User: My target is an EthD family reductase: MYKIVCLIRRLPGVTPEAFRAHYEGVHAPLALSIMPALRSRVRRYVRRFPDPLAGQVDFDVMMEMWFDDKASHEAALADLSNPDVAARIAADEAHFLDRATMRVFAVEECDSLLP

My starting minibinder is: MSEDKKKRIKFITDIYIEQMEFLKDRLNEVDPNDEEARGAIIRNMADSTVLYVMLVLMVIKSN

This is the structural model for those sequences.
């Protein structure tokens, strides 16, 4: 699996509740509806909203997308090469997230052997 | 420029105008002494403008 993580902070003035409600009710459905390459290739598309247990957490969501491989990830974003699609996605993002805070990276998982 | 390109540029421009109006309203609503919040909104306005210019250029250059 090729796993992408994105850490994002909410736009100032947006509450944590409004941020989550918009992501789940509007943004994620929009992305799946207008990005068919993403919809067909993503194996997991998940938003994880932190509940801090200790210390400060400096993001409001950890979003993950899982793909079969790196090439599948690249192909999944093909619809963003259409300026109309890119404009609609970016416009929706501007309503609820601070786009400059997006930190996007791939992860390598190293599991412990558990009983 | 083709009528199709003109329609696509109008679509993208209408979206950009709505974004900027929303962000302007947000800027007027946050605490004027909250420099971090104000700076974040202004940065998002700048990022939206750069993206808008890039998207318009992509439409103009498309075949």
């Amino acid at each position: 699996m090729y796993k992408i993580v994105c850490l994002i902070r909410r736009l100032p003035g947006v509450t944590p509740e409004a941020f989550r409600a918009h992501y789940e009710g509007v943004h994620a459905p929009l992305a799946l509806s207008i990005m068919p390459a993403l919809r067909s290739r993503v194996r997991r598309y998940v938003r994880r909203f932190p509940d801090p247990l200790a210390g400060q957490v400096d993001f409001d969501v950890m979003m993950e997308m899982w793909f079969d491989d790196k090439a599948s990830h690249e192909a999944a974003l093909a619809d963003l090469s259409n300026p109309d699609v890119a404009a609609r996605i970016a416009a929706d993002e501007a309503h609820f997230l601070d786009r400059a805070t997006m930190r996007v990276f791939a992860v390598e998982e190293c599991d412990s052997l558990l009983p | 420029m083709s009528e199709d390109k003109k329609k696509r540029i109008k679509f993208i421009t209408d979206i950009y105008i709505e974004q900027m109006e929303f962000l302007k309203d947000r800027l007027n609503e946050v605490d004027p002494n909250d420099e971090e919040a104000r700076g974040a909104i202004i940065r998002n306005m700048a990022d939206s403008t750069v993206l808008y210019v890039m998207l318009v250029l992509m439409v103009i250059k498309s075949n």

How does it sit on the target?

Model: It uses two helices. On the first, Arg8, Phe11, Ile12 and Ile15 meet the target between Pro83 and Arg88, while Glu18, Gln19 and Phe22 lie along target Ala91, Ala94 and His95. On the second, Ala37 and Ala40 rest on target Pro12, Arg43 and Asn44 make polar contacts around target Asp98, and Leu55, Met58 and Val59 gather at target Pro83. These structures and all effects on binding are computed, with no experimental test.

User: Binder Phe11 lies against target Asp84 and Arg88. If I introduce p.Phe11Leu, does binding go down?

Model: Yes, predicted binding drops. Leu11 touches only target Asp84. Its shorter, branched side chain may fit this surface less well.

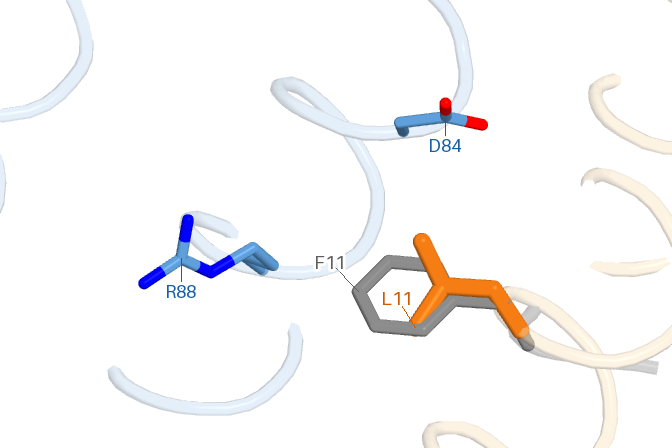
Binder p.Phe11Leu, with the old side chain gray, the new one orange, and target Asp84 and Arg88 blue. These views use one predicted model apiece and draw its polar contacts as dashes; a bond that most other predictions lack is treated as absent in the text.

User: At the same spot, is p.Phe11Trp something I'd regret ordering?

Model: Probably; modelled binding gets worse. Trp11 still reaches target Asp84 and Arg88, so the contacts don't explain the loss.

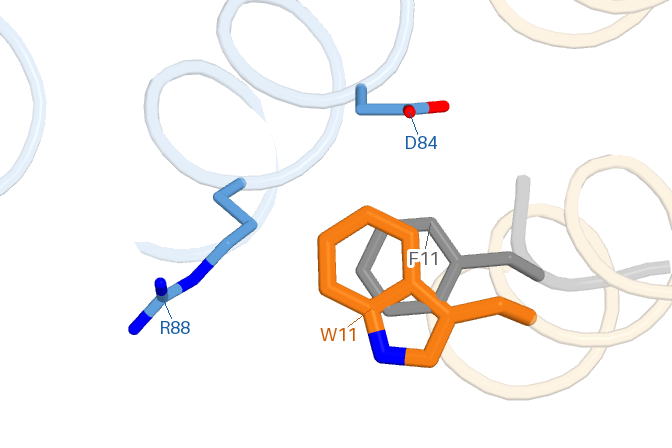
Binder p.Phe11Trp beside target Asp84 and Arg88.

User: Binder Gln19 rests on target Ala91 and Ala94. Label p.Gln19Glu as gain, loss or neutral.

Model: A predicted gain, so this variant becomes the parent sequence. Glu19 touches the same alanines. With shape nearly unchanged, the negative charge may be responsible, though no new salt bridge appears.

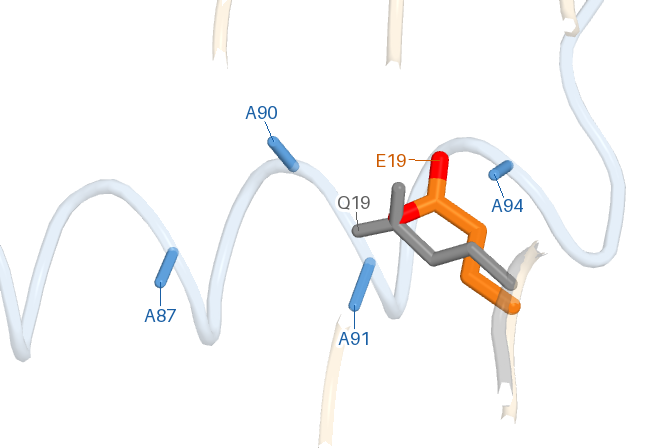
Binder p.Gln19Glu with target Ala87, Ala90, Ala91 and Ala94.

User: Binder Leu55 nestles against target Pro83, Ala86 and Ala87. Is p.Leu55Val likely to make the binder stickier?

Model: No, it is predicted to be far less sticky, and no reliable bound arrangement emerges. Valine is shorter and branches near the backbone, so it may fill this nonpolar patch poorly.

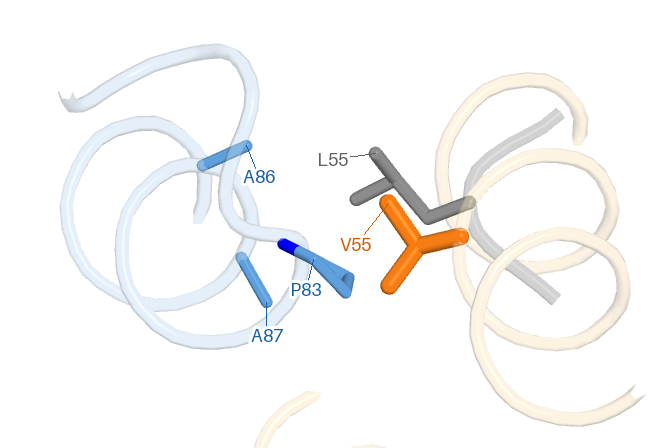
Binder p.Leu55Val with target Pro83, Ala86 and Ala87.

User: Binder Ala40 sits on target Pro12. Would you expect p.Ala40Asn to help engagement?

Model: No, I expect it to hinder engagement. Asn40 keeps target Pro12 and adds a hydrogen bond to target Asp98. Asparagine suits helices less well than alanine, which might outweigh that bond.

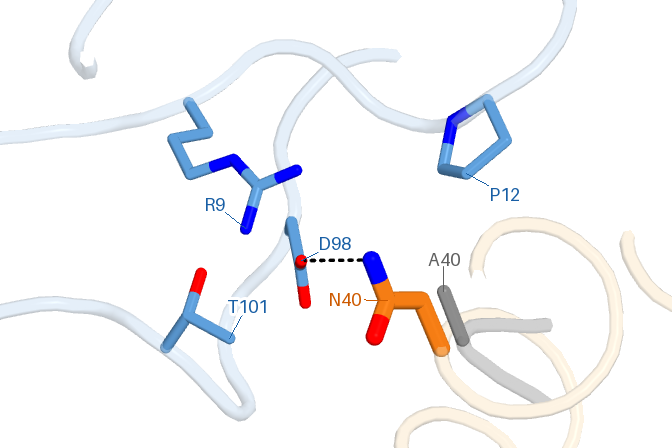
Binder p.Ala40Asn near target Pro12 and Asp98.

User: Binder Glu18 hydrogen-bonds to target His95 in the starting design but has no stable partner in the parent sequence. With p.Glu18Gln, does binding go down?

Model: Yes, computed binding drops. Gln18 has no stable partner either, so direct contacts offer no explanation. The charge may matter at longer range.

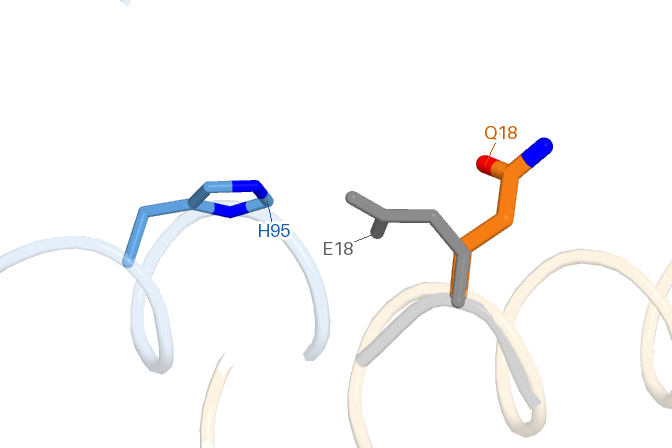
Binder p.Glu18Gln near target His95.

User: Binder Phe22 leans on target His95, and Val30, in the binder's loop, grazes target Pro12. Would I regret ordering p.Phe22Asn with p.Val30Tyr?

Model: Probably; predicted binding worsens. Asn22 still meets target His95, and Tyr30 covers target Pro12 and Gly13. Losing the aromatic ring beside the histidine may cost more than tyrosine adds, but neither mutation is isolated.

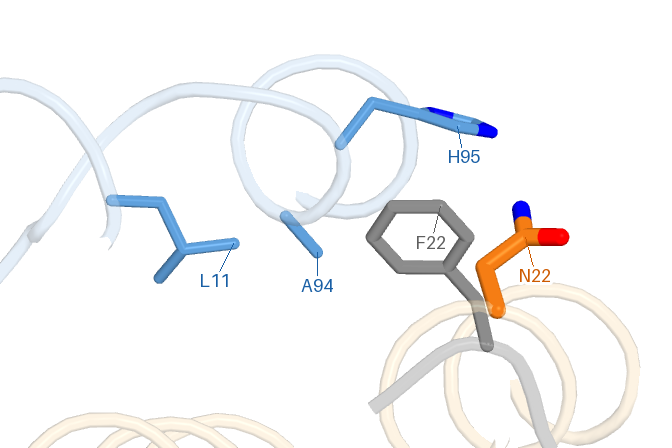
Binder p.Phe22Asn with target Leu11, Ala94 and His95.

User: Binder Leu23 touches target Leu11, while binder Asn44 hydrogen-bonds to target Asp98 and the backbone of Arg99. Is p.Leu23Met with p.Asn44Ala a gain, a loss or neutral?

Model: A large predicted loss, with no dependable placement of the binder. Alanine's side chain cannot hydrogen-bond, a plausible cause, although the methionine may contribute.

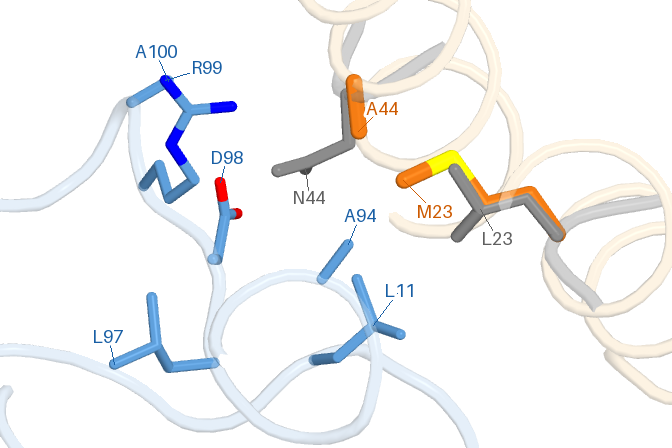
Binder p.Leu23Met and p.Asn44Ala with target Leu11, Asp98 and Arg99.

User: Binder Leu55 covers target Pro83, Ala86 and Ala87, and binder Met58 shares that proline. Is p.Leu55Ile with p.Met58Arg likely to be stickier?

Model: No, far less sticky in the prediction. Ile55 keeps the same neighbors, while Arg58 leaves the proline and hydrogen-bonds to the backbone of target Leu80. Isoleucine's valine-like branching, the loss of methionine's packing, or both could be responsible.

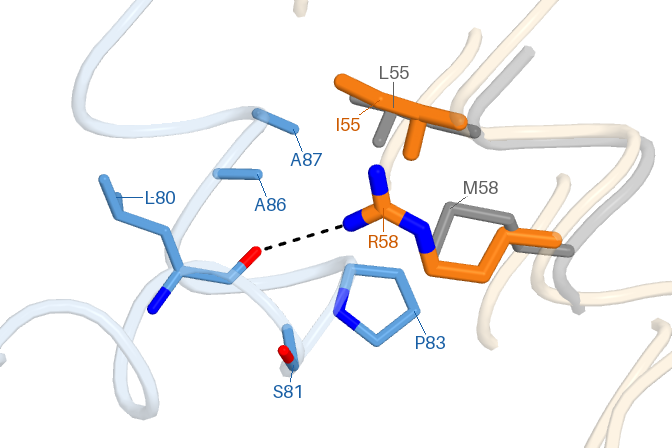
Binder p.Leu55Ile and p.Met58Arg with target Leu80, Pro83, Ala86 and Ala87.

User: Binder Arg43 forms a salt bridge with target Asp98 and touches target Ala100. Would you expect p.Arg43Tyr to help?

Model: No, modelled engagement seems about the same, so the parent sequence stays. Tyr43 lies against target Arg99 and Ala100. Binder Asn44 trades its bond to target Asp98 for bonds to the backbone of target Ala94 and Leu97. These contacts may offset the lost salt bridge.

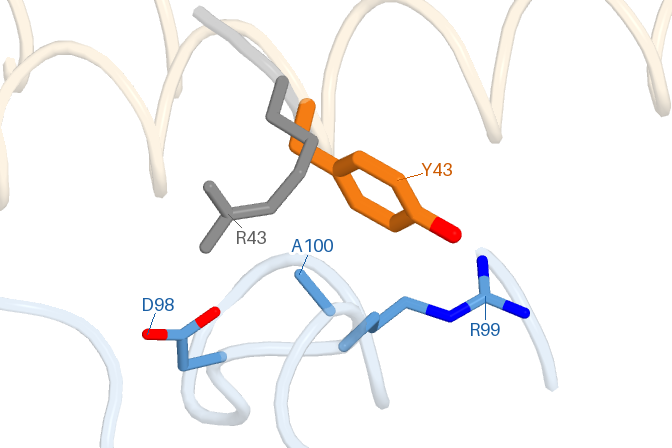
Binder p.Arg43Tyr with target Asp98, Arg99 and Ala100.

User: Binder Ala40 meets target Pro12, and binder Asn44 bonds to target Asp98 and Arg99. If I introduce p.Ala40Ile and p.Asn44Thr, does binding go down?

Model: Yes, predicted binding drops sharply. Ile40 touches target Pro12 and Asp98, but Thr44 only brushes target Leu11, Ala94 and Arg99. Threonine may be too short to make the hydrogen bonds, though isoleucine's bulk could also hurt.

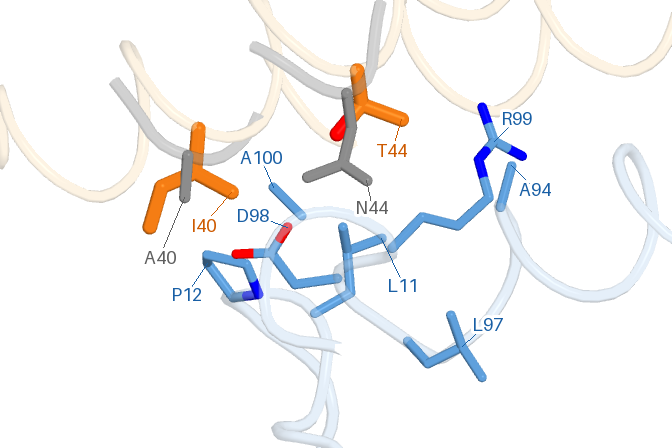
Binder p.Ala40Ile and p.Asn44Thr with target Pro12, Ala94, Asp98 and Arg99.

User: Binder Val59 contacts target Pro83. Is p.Val59Pro something I'd regret ordering?

Model: Probably; computed binding gets much worse, and the binder's position becomes uncertain. Proline lacks the backbone NH that helical hydrogen bonding needs, so it likely distorts this end of the second helix.

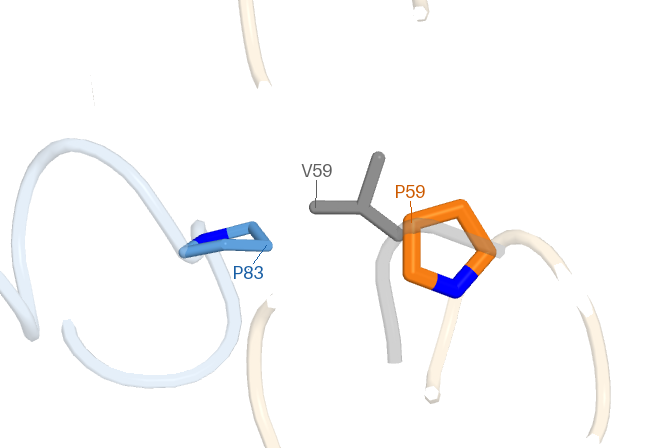
Binder p.Val59Pro beside target Pro83.

User: Binder Ile12 touches target Pro83 and Ala87, and binder Val59 meets the same proline. Label p.Ile12Val with p.Val59Ile as gain, loss or neutral.

Model: A predicted loss. Ile59 keeps the proline contact, but Val12 reaches only target Ala87. Shortening residue 12 may loosen the cluster around the proline, though the two effects can't be separated.

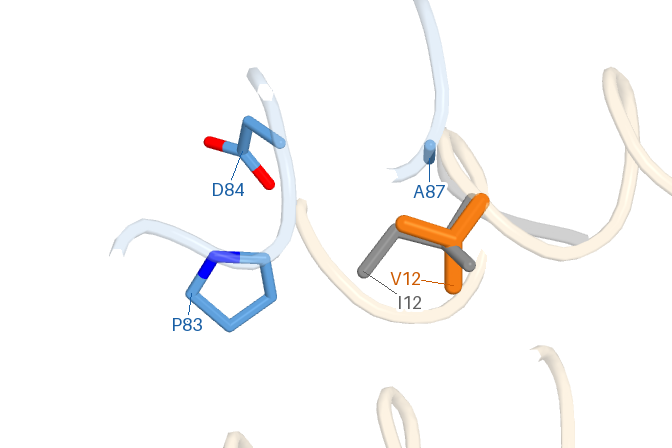
Binder p.Ile12Val with target Pro83, Asp84 and Ala87.

User: Back to binder Phe11, against target Asp84 and Arg88. Is p.Phe11Met likely to make the binder stickier?

Model: No, predicted binding is about unchanged, and the parent sequence keeps Phe11. Met11 touches only target Asp84, as leucine does, so losing target Arg88 cannot alone explain leucine's result. Flexible methionine may adapt better.

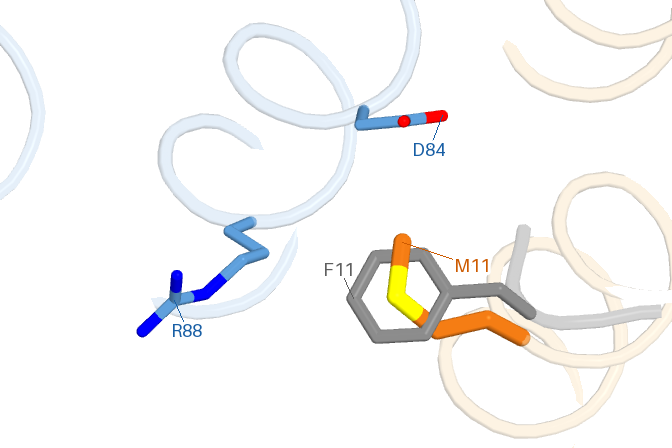
Binder p.Phe11Met beside target Asp84 and Arg88.

User: Binder Arg8 has a salt bridge to target Asp84, while binder Glu18 has no lasting contact. Would you expect p.Arg8Tyr with p.Glu18Asn to help?

Model: No, I expect it to hinder engagement badly. No trustworthy complex emerges. Losing the salt bridge is a plausible cause, but removing the charge at 18 is already unfavorable in p.Glu18Gln.

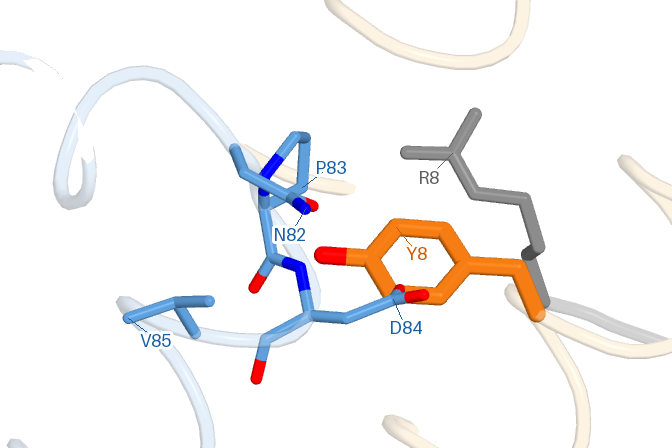
Binder p.Arg8Tyr, overlaid on the parent sequence's pose, with target Asn82, Pro83, Asp84 and Val85.

User: Binder Asp47 skims target Ala100, and binder Glu18 remains unpartnered. With p.Glu18Asp and p.Asp47Pro, does binding go down?

Model: Yes, modelled binding falls steeply. Neither new residue holds a target contact. A proline in the middle of the second helix probably disturbs it, and aspartate also favors helices less than glutamate does.

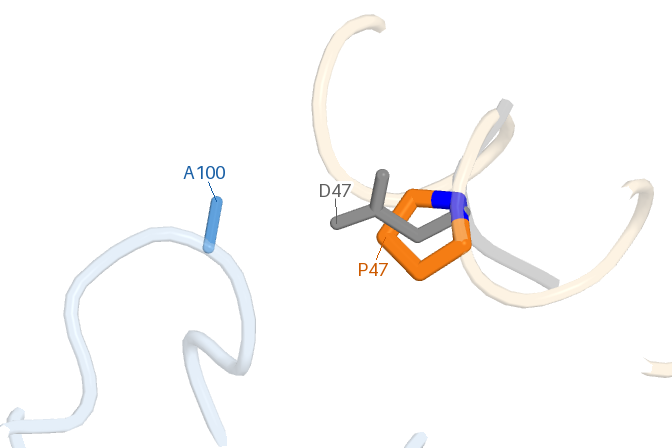
Binder p.Asp47Pro near target Ala100.

User: Binder Gly39 has no regular target contact, and binder Asn44 bonds to target Asp98 and Arg99. Would I regret ordering p.Gly39Ala with p.Asn44Gln?

Model: No, predicted binding improves, and both join the parent sequence. Gln44 lies against target Ala94 and hydrogen-bonds to the backbone of target Ala94, Leu97 and Arg99. Binder Arg8 also gains a bond to target Asn82. Glutamine's extra reach may suit this site, while Ala39, still off the interface, may steady the helix. Either could supply the gain.

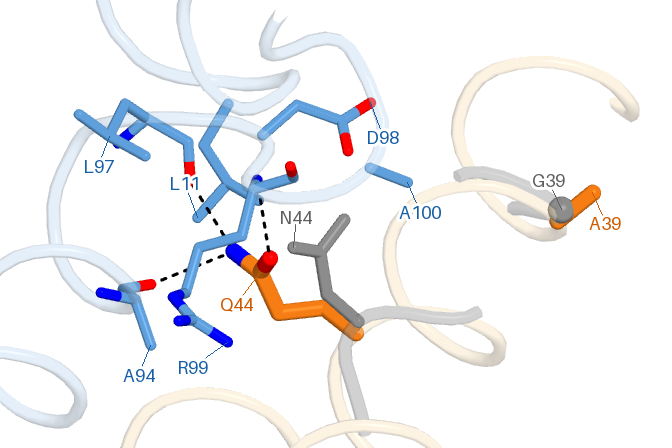
Binder p.Gly39Ala and p.Asn44Gln with target Ala94, Leu97, Asp98 and Arg99.

User: Binder Arg26, on the first helix, makes no consistent target contact. Label p.Arg26Leu as gain, loss or neutral.

Model: A computed gain, carried into the parent sequence. Leu26 settles against target Leu11 and Gly13, and binder Glu19 now touches target His95. An uncharged side chain probably suits this largely nonpolar loop better, extending the interface.

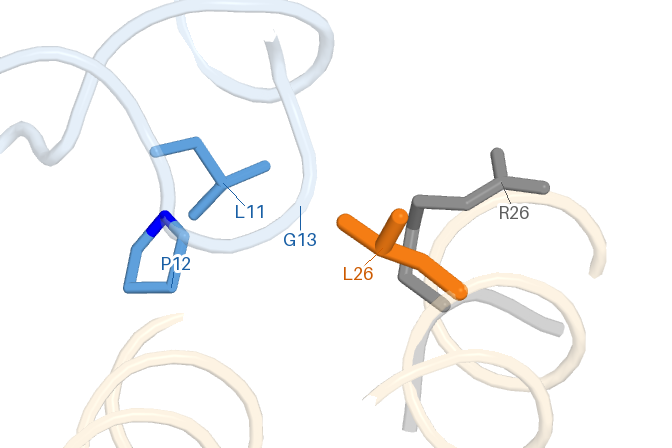
Binder p.Arg26Leu with target Leu11, Pro12 and Gly13.

User: Binder Leu26 now meets target Leu11 and Gly13, and binder Phe11 still meets target Asp84 and Arg88. Is p.Phe11Leu with p.Leu26His likely to be stickier?

Model: Yes, it is predicted to be stickier and becomes the parent sequence. His26 keeps both loop contacts and adds a hydrogen bond to the backbone of target Pro12. Binder Leu11 touches only target Asp84. Since p.Phe11Leu alone is unfavorable in the starting design, histidine is the likelier contributor, but the background differs, so that remains an inference.

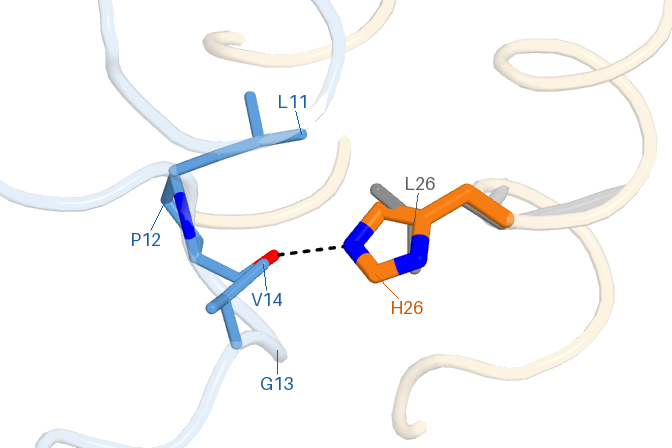
Binder p.Leu26His with target Leu11, Pro12, Gly13 and Val14.

User: Which design comes out best overall?

Model: That variant, whose sequence is: MSEDKKKRIKLITDIYIEEMEFLKDHLNEVDPNDEEARAAIIRQMADSTVLYVMLVLMVIKSN

Relative to the start, it carries p.Phe11Leu, p.Gln19Glu, p.Arg26His, p.Gly39Ala and p.Asn44Gln. Its predicted binding is far better, and its interface is modelled with confidence.

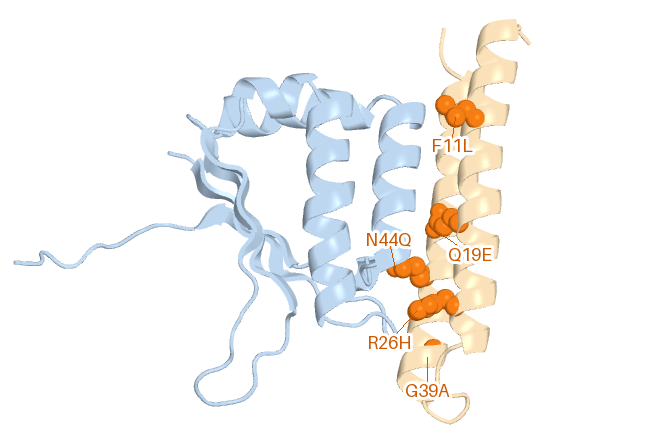
The final complex, with the target pale blue, the binder pale orange, and side chains that differ from the start as orange spheres.

User: What does this target want from a binder?

Model: The predictions favor nonpolar side chains around target Pro83, Ala86 and Ala87, supplied by binder Ile12, Ile15, Leu55, Met58 and Val59, with binder Arg8 pairing with target Asp84 alongside. Near target Ala94 and His95, they favor glutamates at binder positions 18 and 19, and possibly an aromatic ring at 22.

They also favor side chains that reach the target's backbone: glutamine at binder 44, accompanied by alanine at 39, and histidine at 26, where leucine also improves on arginine. Binder position 40 does best as alanine among the residues tried. Position 43 tolerates tyrosine, and 11 tolerates methionine.

The predictions argue against prolines in the second helix, tryptophan at 11 and valine at 55. Paired mutations also cast doubt on shortening 12 or 44, replacing Arg8, and putting a charge at 58. An added hydrogen bond does not guarantee a predicted gain, so the side chain making it should also suit its helix and its neighbors.